# Mutations in a nanobody directed at Lipoprotein

The target, Lipoprotein: MKKLLVIAALLSLTACSKVSIENYEKISVGMEKAELEKVLGSADSCEEKTLHTNCVWGNESKNITVTLVSDRVTLFSKKGL

The starting nanobody, numbered sequentially along its chain: QVQLQESGGGLVQAGGSLRLSCAASGSGIIILWMGWYRQAPGKEREFVAGINYRGETSYADSVKGRFTISRDNDTVYLQMNSLKPEDTAVYYCAALVPLLDRGGEQEDYWGQGTQVTVSS

Predicted starting complex, target first:
Amino acid sequence: MKKLLVIAALLSLTACSKVSIENYEKISVGMEKAELEKVLGSADSCEEKTLHTNCVWGNESKNITVTLVSDRVTLFSKKGL
Amino acid sequence: QVQLQESGGGLVQAGGSLRLSCAASGSGIIILWMGWYRQAPGKEREFVAGINYRGETSYADSVKGRFTISRDNDTVYLQMNSLKPEDTAVYYCAALVPLLDRGGEQEDYWGQGTQVTVSS
């Protein structure tokens, strides 16, 4: 019972763990948000402003941050990768 | 405090060209991205073109191949060729500036707009 739960949790973690230098290197300026999410999965958080949206994948120590303008990648950076 | 000033708008016949400029000013400013939006009467403001500090560009599909954005320091240009009546709008400059004292955040700035009118 507990081993099956651990296996399911590990599979879930690996399926959601797309925060990597390999995936970071696939990001390009002008990429639409839908295409970006095919690479990184759904963002963990997004903050929408009037002109831009900042979305984050990962946690405080290991993350990818993308700035979107009109749903297109405009700036991106990494931490801890 | 950043100020954006557009210029270069005017009246032009269809098929003609215009070049818009937007100069950003302010003490010690860093500009991560600059771009152009437009708003026609009765329509929502829409993205036209943008360029980041590395010179990487993006364009709305409706202007690809006709418009070219470029940047020289804190001034951005929009070269508009093969203009159509549907390009008639107020064109707004926009910029993203980092909030250096807040780490990782950006602030939005907008110009006052410049009118472009394309007659048939």
């Amino acid at each position: 019972m507990k081993k099956l739960l651990v296996i399911a949790a590990l599979l879930s973690l690996t399926a959601c763990s797309k925060v990597s230098i390999e995936n970071y290197e696939k990001i390009s300026v002008g990429m639409e948000k839908a295409e970006l999410e095919k690479v990184l999965g759904s963002a963990d958080s997004c903050e929408e402003k009037t002109l831009h949206t900042n979305c984050v994948w990962g946690n405080e120590s290991k993350n990818i941050t993308v700035t979107l303008v009109s749903d297109r990648v405009t700036l991106f950076s990494k931490k801890g990768l | 405090q950043v100020q954006l000033q557009e210029s270069g708008g005017g009246l032009v016949q269809a098929g003609g060209s215009l070049r818009l400029s937007c100069a950003a000013s302010g003490s010690g400013i860093i500009i991560l991205w600059m771009g152009w939006y437009r708003q026609a009467p009765g329509k929502e403001r829409e993205f036209v073109a943008g360029i980041n500090y590395r010179g990487e560009t993006s364009y709305a599909d409706s202007v690809k191949g006709r418009f070219t954005i470029s940047r020289d320091n804190d001034t951005v240009y929009l070269q508009m060729n093969s203009l159509k009546p549907e390009d008639t709008a107020v064109y707004y400059c926009a910029a993203l500036v980092p909030l250096l004292d807040r780490g990782g955040e950006q602030e939005d700035y907008w110009g006052q707009g410049t009118q472009v009118t394309v007659s048939s």

Every structure and every effect on binding described here is computed rather than measured.

## Mutant 1: A94R and L96M

A94R and L96M, both in the binder's CDR3, are predicted to weaken binding greatly. In the starting design, our first template, Ala94 lies against the target's Leu51, and Leu96 against its Leu51 and His52. The mutant cannot be placed reliably on the target, so its contacts are unknown. A long, charged arginine may fit poorly where a methyl group meets a leucine. The template is unchanged.

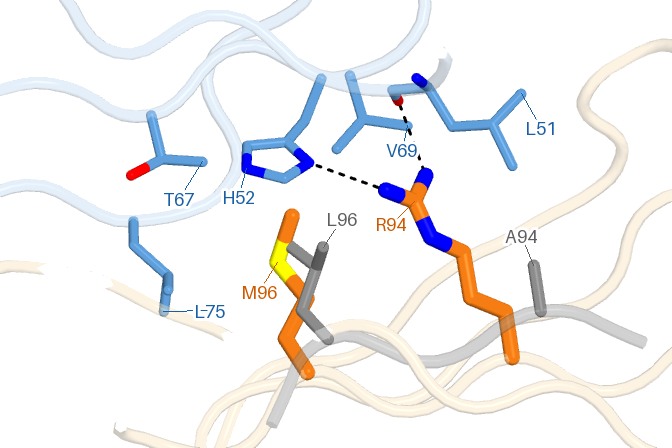
A94R and L96M near target Leu51 and His52, with old side chains gray, new ones orange and target residues blue. Throughout, dashed lines are the polar contacts of just the one model drawn; the text counts only contacts that most of the models share.

## Mutant 2: N52Y, E56Q and E105D

The predicted outcome for N52Y, E56Q and E105D, relative to the template, is a gain. In CDR2, Asn52 hydrogen-bonds to the backbone of target Thr74, whereas Tyr52 rests against target Val29 and Thr74. Gln56 only grazes Val29, which Glu56 contacts more fully, and position 105 makes no lasting contact either way. The binder's Asp108 and Trp110 also gain hydrogen bonds to target Thr50. The ring's broader surface may help, though its effect is not isolated. This mutant becomes the template.

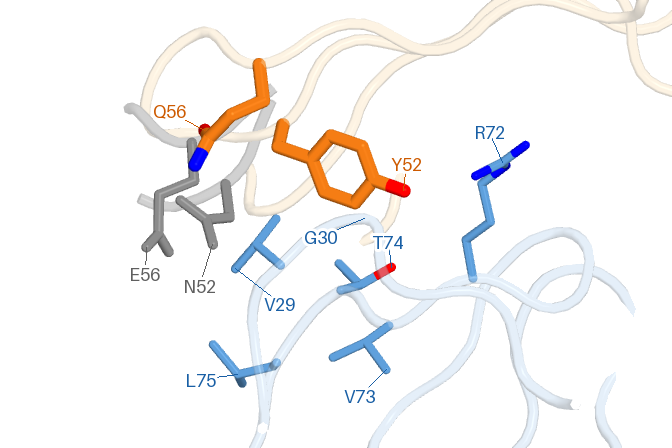
N52Y and E56Q beside target Val29, Gly30 and Thr74.

## Mutant 3: Y52V, G104L, Q106S and E107D

Were the binder to take on Y52V, G104L, Q106S and E107D, the expected result would be a loss of binding. Val52 keeps target Val29 but no longer reaches Thr74. In CDR3, Gln106 hydrogen-bonds to target His52, Asn54 and Thr67, while the shorter serine only leans on His52. Leu104 finds new contacts with target Thr65, Leu75 and Phe76, apparently too little to compensate, and position 107 stays uninvolved. The template stands.

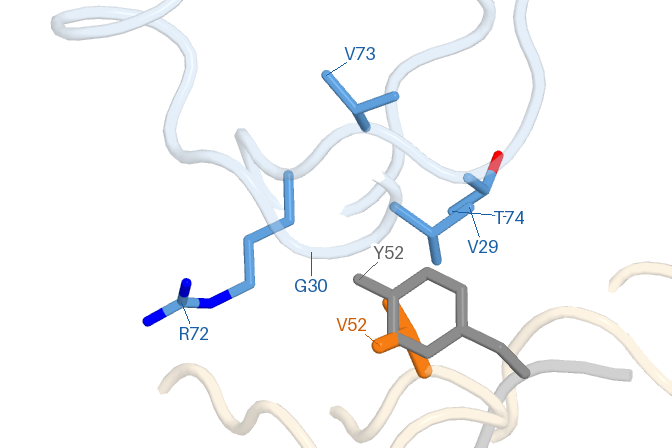
Y52V with target Val29, Arg72 and Thr74.

## Mutant 4: G28D and W33Y

Following G28D and W33Y in CDR1, the binder is predicted to bind much more strongly. Position 28 has no persistent contact before or after. Tyr33 keeps the tryptophan's contacts with target Leu51 and Val69 but gives up Thr74. Meanwhile the binder's Tyr52 gains a hydrogen bond to the Val69 backbone and contact with target Arg72, and its Tyr53 reaches target Val29. The smaller ring may let CDR2 settle closer, although Asp28 could contribute indirectly. Both mutations enter the template.

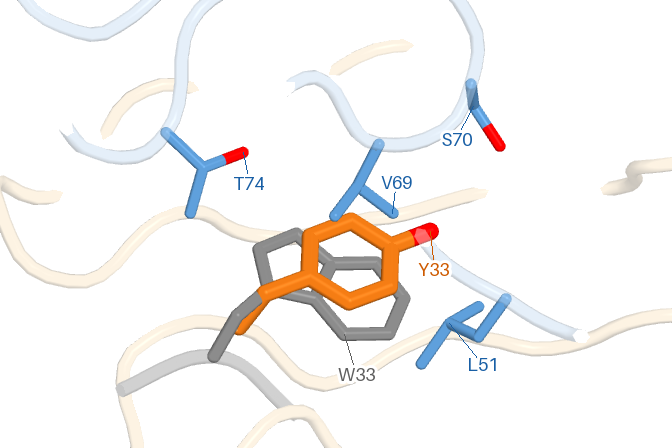
W33Y with target Leu51, Val69 and Thr74.

## Mutant 5: Y52I, Y53H, Q56V and L96S

Y52I, Y53H and Q56V in CDR2, with L96S in CDR3, sharply weaken predicted binding. Ile52 still touches target Arg72 and Thr74, but its side chain cannot hydrogen-bond to the Val69 backbone. Val56 likewise loses the bond that Gln56 now makes to the backbone of target Val29, and all three CDR2 positions lose contact with that valine. Ser96 only brushes target His52, where leucine sits firmly. These losses probably add up, and the template is retained.

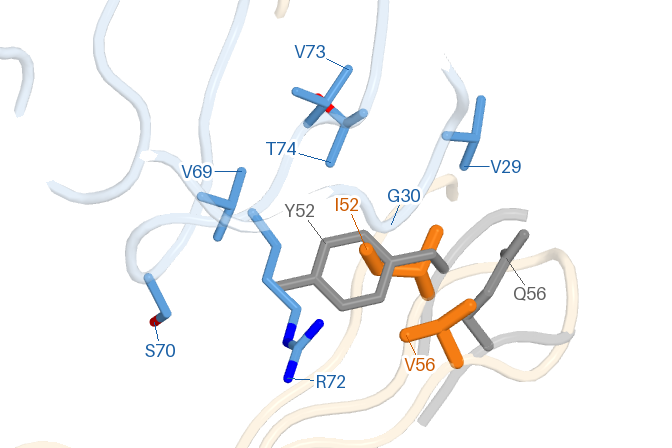
Y52I and Q56V near target Val29, Val69, Arg72 and Thr74.

## Mutant 6: Y33W, Q56K, Q106R and D108N

For Y33W, Q56K, Q106R and D108N, the computed outcome is a large loss. No dependable complex emerges, so only the template's contacts can guide us. There, Asp108 of CDR3 hydrogen-bonds to both backbone and side chains in the target's Thr50–His52 loop. The mutant removes this negative charge, puts positive charges in place of two hydrogen-bonding glutamines and restores the bulky tryptophan. Any of these could be responsible, and none is kept.

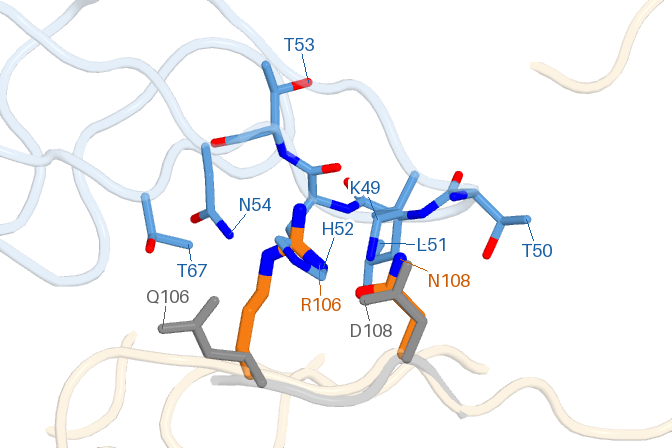
D108N and Q106R overlaid on the template's pose, near target Thr50, His52, Asn54 and Thr67.

## Mutant 7: Y52N, Y53T and S58G

With Y52N, Y53T and S58G in CDR2, the binder would be expected to bind far more weakly. Of Tyr52's target partners, asparagine keeps only Val29. Thr53 loses that valine, and Gly58 gives up the serine's hydrogen bond to target Arg72. The whole binder shifts, taking its Tyr33 and Tyr37 away from target Leu51. This suggests that the larger CDR2 side chains help set its orientation. The template stays.

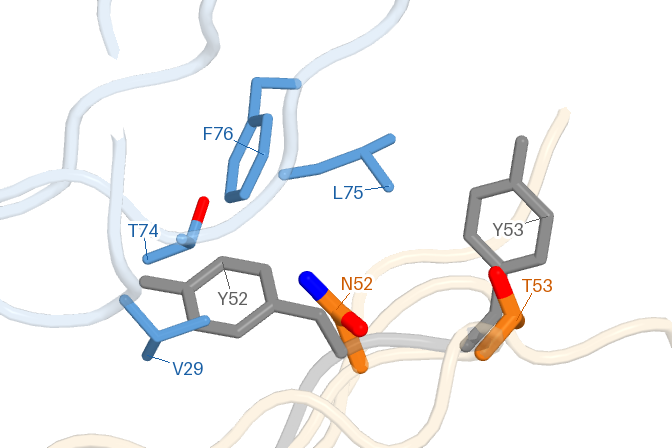
Y52N and Y53T near target Val29 and Thr74, with the template overlaid on the mutant's pose.

## Mutant 8: Q106A and D108N

After Q106A and D108N, modelled binding is much weaker. Alanine loses the glutamine's hydrogen bonds to target Asn54 and Thr67, and instead bonds to target His52 through its own backbone. Asn108 keeps the side-chain bonds to target Thr50 and His52 but loses those to the loop's backbone. A carboxylate accepts hydrogen bonds at both oxygens, while an amide replaces one with a donor, which may suit backbone NH groups less well. Neither mutation is adopted.

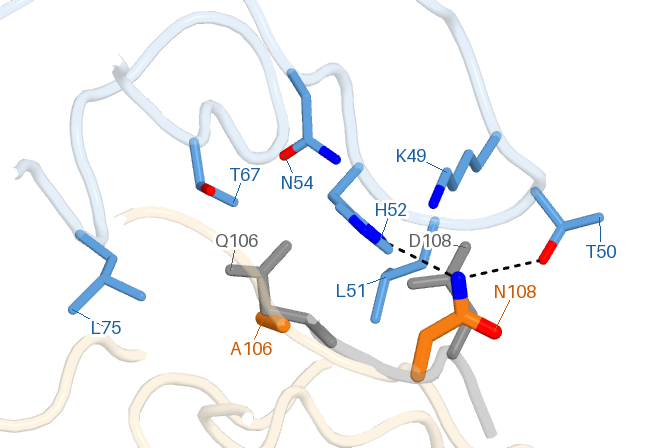
Q106A and D108N with target Thr50, Leu51, His52, Asn54 and Thr67.

## Mutant 9: Y53H and D108N

Y53H and D108N in the binder greatly reduce predicted binding. The mutant has no trustworthy placement from which to read contacts. Position 53 trades the tyrosine lying against target Val29 for a smaller, more polar ring, and position 108 again loses its carboxylate. Disturbing two separate parts of the interface may explain the result. The template is kept.

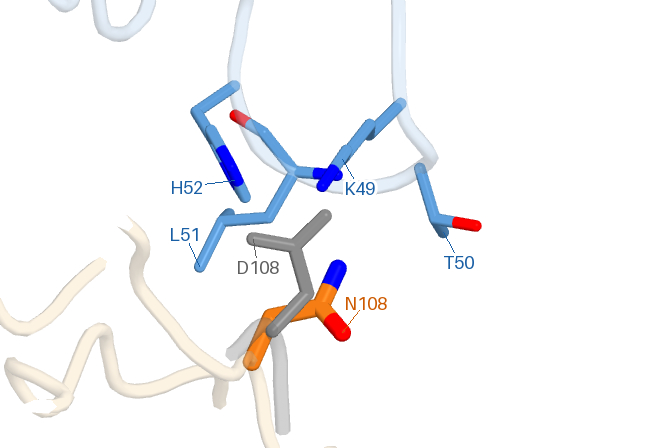
D108N beside target Lys49, Thr50, Leu51 and His52.

## Mutant 10: Y52L, Y53F, A94M and D108Q

Against the template, the predicted outcome for Y52L, Y53F, A94M and D108Q is a heavy loss. Here too the binding geometry is uncertain. Both CDR2 tyrosines lose their hydroxyls, methionine adds bulk where Ala94 meets target Leu51, and glutamine is longer than Asp108 and uncharged. The effects cannot be separated, and the template remains.

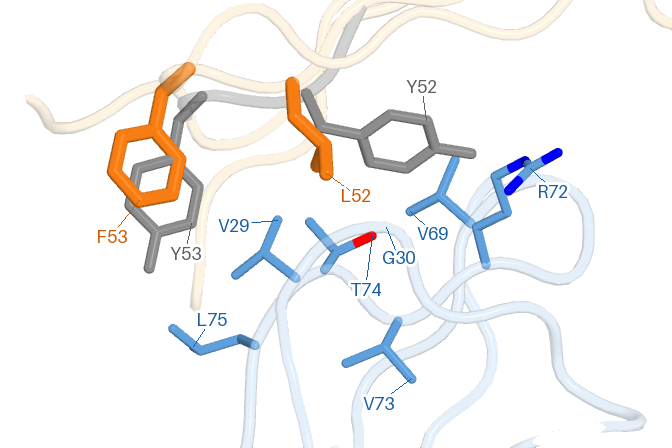
Y52L and Y53F overlaid on the template's pose, near target Val29, Val69, Arg72 and Thr74.

## Mutant 11: R54K, S58A, R102Q and G103S

Were the binder to acquire R54K, S58A, R102Q and G103S, predicted binding would improve. Lys54 touches target Val29 just as arginine does. Ala58 stays against target Arg72 without the serine's hydrogen bond, so that bond appears dispensable. CDR3 positions 102 and 103 make no sustained contact before or after, though the binder's Gln106 regains a hydrogen bond to target His52. These small differences do not clearly explain the gain. All four mutations join the template.

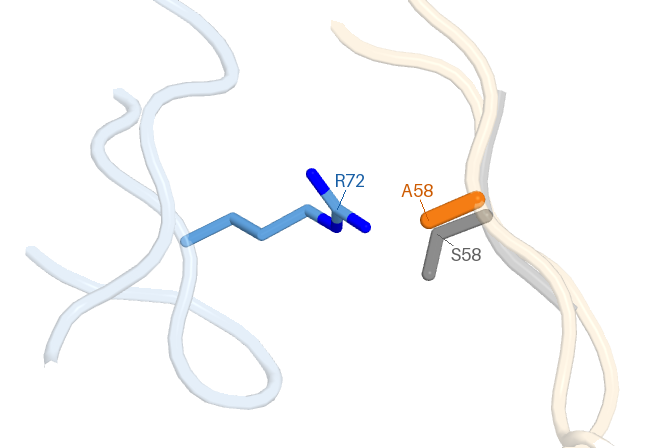
S58A next to target Arg72.

## Mutant 12: Y52Q, Q106G and D108S

Following Y52Q, Q106G and D108S, the binder is expected to bind more weakly. Gln52 trades the tyrosine's hydrogen bond to target Val69 for bonds to Thr74 and the Val73 backbone. Gly106 keeps only a backbone-mediated bond to target His52, and Ser108 only contact with target Leu51. The binder's Asp105 forms a salt bridge with target Lys49, and such new polar contacts may soften the loss. The template is unchanged.

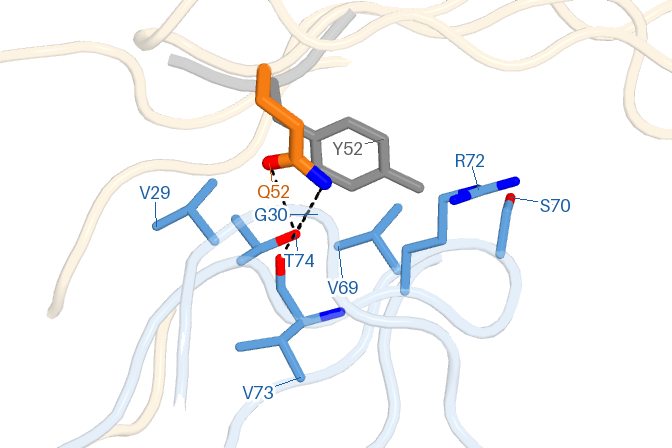
Y52Q among target Val29, Val69, Val73 and Thr74.

## Mutant 13: Y52F, K54R, A58P and L96D

Y52F, K54R and A58P in CDR2, with L96D in CDR3, weaken computed binding severely. Phe52 contacts target Val29, Arg72, Val73 and Thr74 but, lacking a hydroxyl, makes no bond to the Val69 backbone. Arg54 and Pro58 keep their predecessors' partners. Asp96 leaves target His52 and sets a charge against nonpolar Val69, while the binder's Gln106 loses its bonds to target His52 and Asn54. The hydroxyl and the misplaced charge could both matter. The template stands.

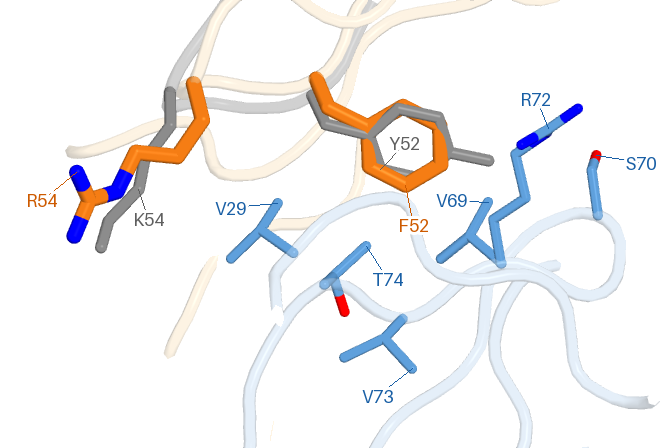
Y52F and K54R with target Val29, Val69, Arg72 and Thr74.

## Mutant 14: Y52N, A58S and Q106T

The modelled outcome for Y52N, A58S and Q106T is a large loss. Asn52 gives up the tyrosine's contacts and only skims target Val29, while Ser58 moves from target Arg72 to Val29. Thr106 just brushes target His52 and makes none of the glutamine's hydrogen bonds. As in mutant 7, which also carries Asn52, the binder's Tyr33 leaves target Leu51. Short polar side chains seem unable to span these gaps, and the template is retained.

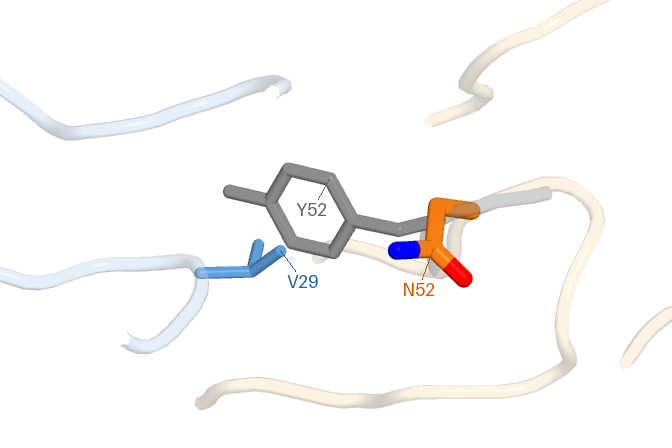
Y52N near target Val29, with the template overlaid on the mutant's pose.

## Mutant 15: Q56N and D108N

Should the binder carry Q56N and D108N, a steep fall in binding would be predicted. One methylene shorter than glutamine, Asn56 still touches target Gly30 but loses Val29 and the hydrogen bond to its backbone. Asn108 again keeps its bonds to the side chains of target Thr50 and His52 while losing those to the backbone of Thr50 and Leu51. Both mutations remove bonds to the target's main chain, a plausible cause of the loss. Neither is kept.

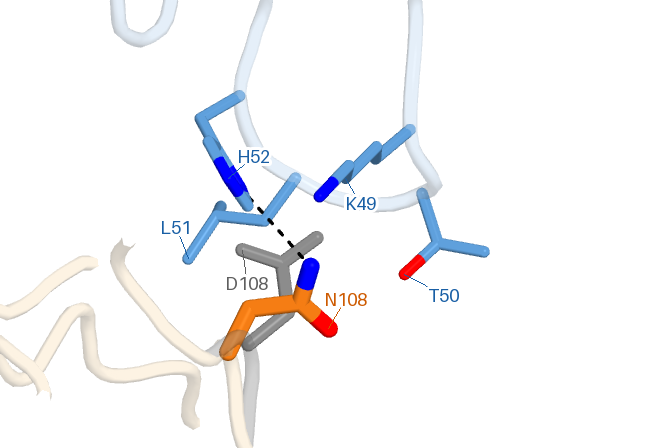
D108N at the target loop from Lys49 to His52.

## Mutant 16: Y52D, Y53R, K54L and D108L

Following Y52D, Y53R, K54L and D108L, predicted binding is far weaker, and no credible arrangement of the complex is found. Charged residues replace the rings lying against target Thr74 and Val29, and leucine replaces the lysine beside Val29. Leu108 has no side-chain group that can hydrogen-bond to the target's Thr50–His52 loop. Polarity is probably mismatched at both sites. The template stays.

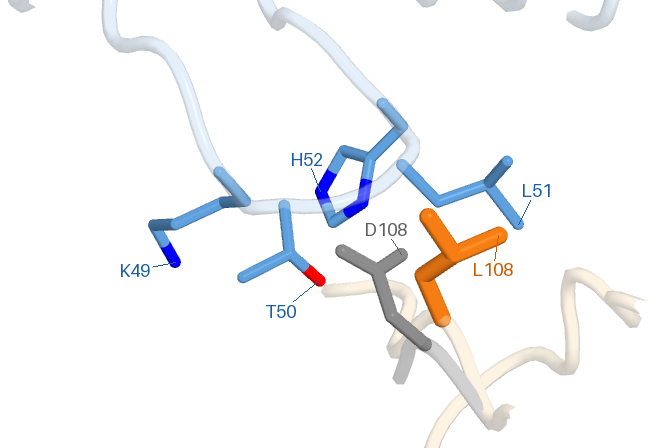
D108L overlaid on the template's pose, beside target Thr50, Leu51 and His52.

## Mutant 17: L32F, Y52L and Y53F

L32F in CDR1, with Y52L and Y53F in CDR2, greatly weakens expected binding. Phe32 meets target Leu75 as leucine does. Leu52 touches target Val29 and Thr74 but loses Arg72 and the bond to the Val69 backbone. Phe53 slips away from Val29, as does the binder's Lys54, and its Gln56 loses the bond to that valine's backbone. Hydrophobic surface alone seems insufficient to hold CDR2 in place. The template is unchanged.

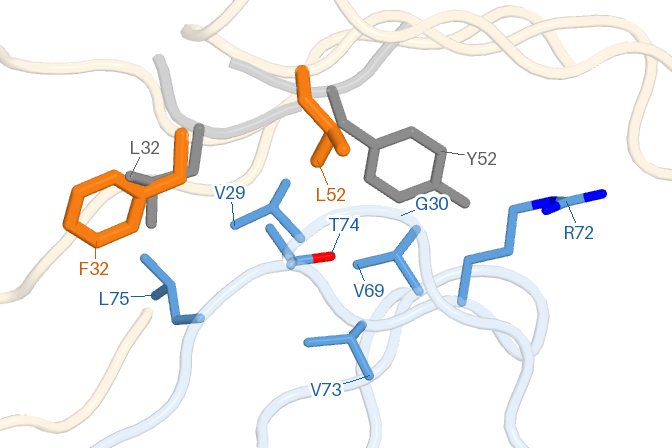
L32F and Y52L near target Val29, Val69, Thr74 and Leu75.

## What this target favors

The best design is mutant 11, which also carries the mutations of mutants 2 and 4. It is predicted to bind far more strongly than the starting design, through a confidently modelled interface.

Its sequence: QVQLQESGGGLVQAGGSLRLSCAASGSDIIILYMGWYRQAPGKEREFVAGIYYKGQTAYADSVKGRFTISRDNDTVYLQMNSLKPEDTAVYYCAALVPLLDQSGDQEDYWGQGTQVTVSS

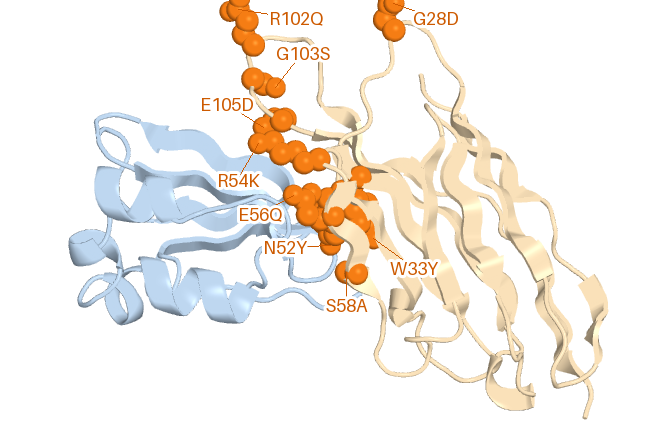
The whole final complex, with the target pale blue, the binder pale orange and side chains that differ from the start as orange spheres.

Because mutations always come in groups, each preference is an inference. At the target's Thr50–His52 loop, the predictions favor a small carboxylate, the binder's Asp108, which bonds to backbone and side chains alike. Every mutant that replaces it fares worse, even with asparagine. Nearby, they favor Gln106, long enough to hydrogen-bond to target His52, Asn54 and Thr67. Target Leu51 is best surrounded by the binder's Tyr33, Tyr37, Trp110 and small Ala94, with Leu96 against the adjacent His52.

In CDR2, the predictions favor Tyr52, whose ring meets target Arg72 and Thr74 while its hydroxyl apparently reaches the Val69 backbone. Tyr53 and Gln56 cover target Val29, and alanine suffices at binder position 58. They disfavor bulk at binder position 94, polar groups at 96, shorter side chains at 56 and 106, and the loss of either CDR2 tyrosine or the Asp108 carboxylate.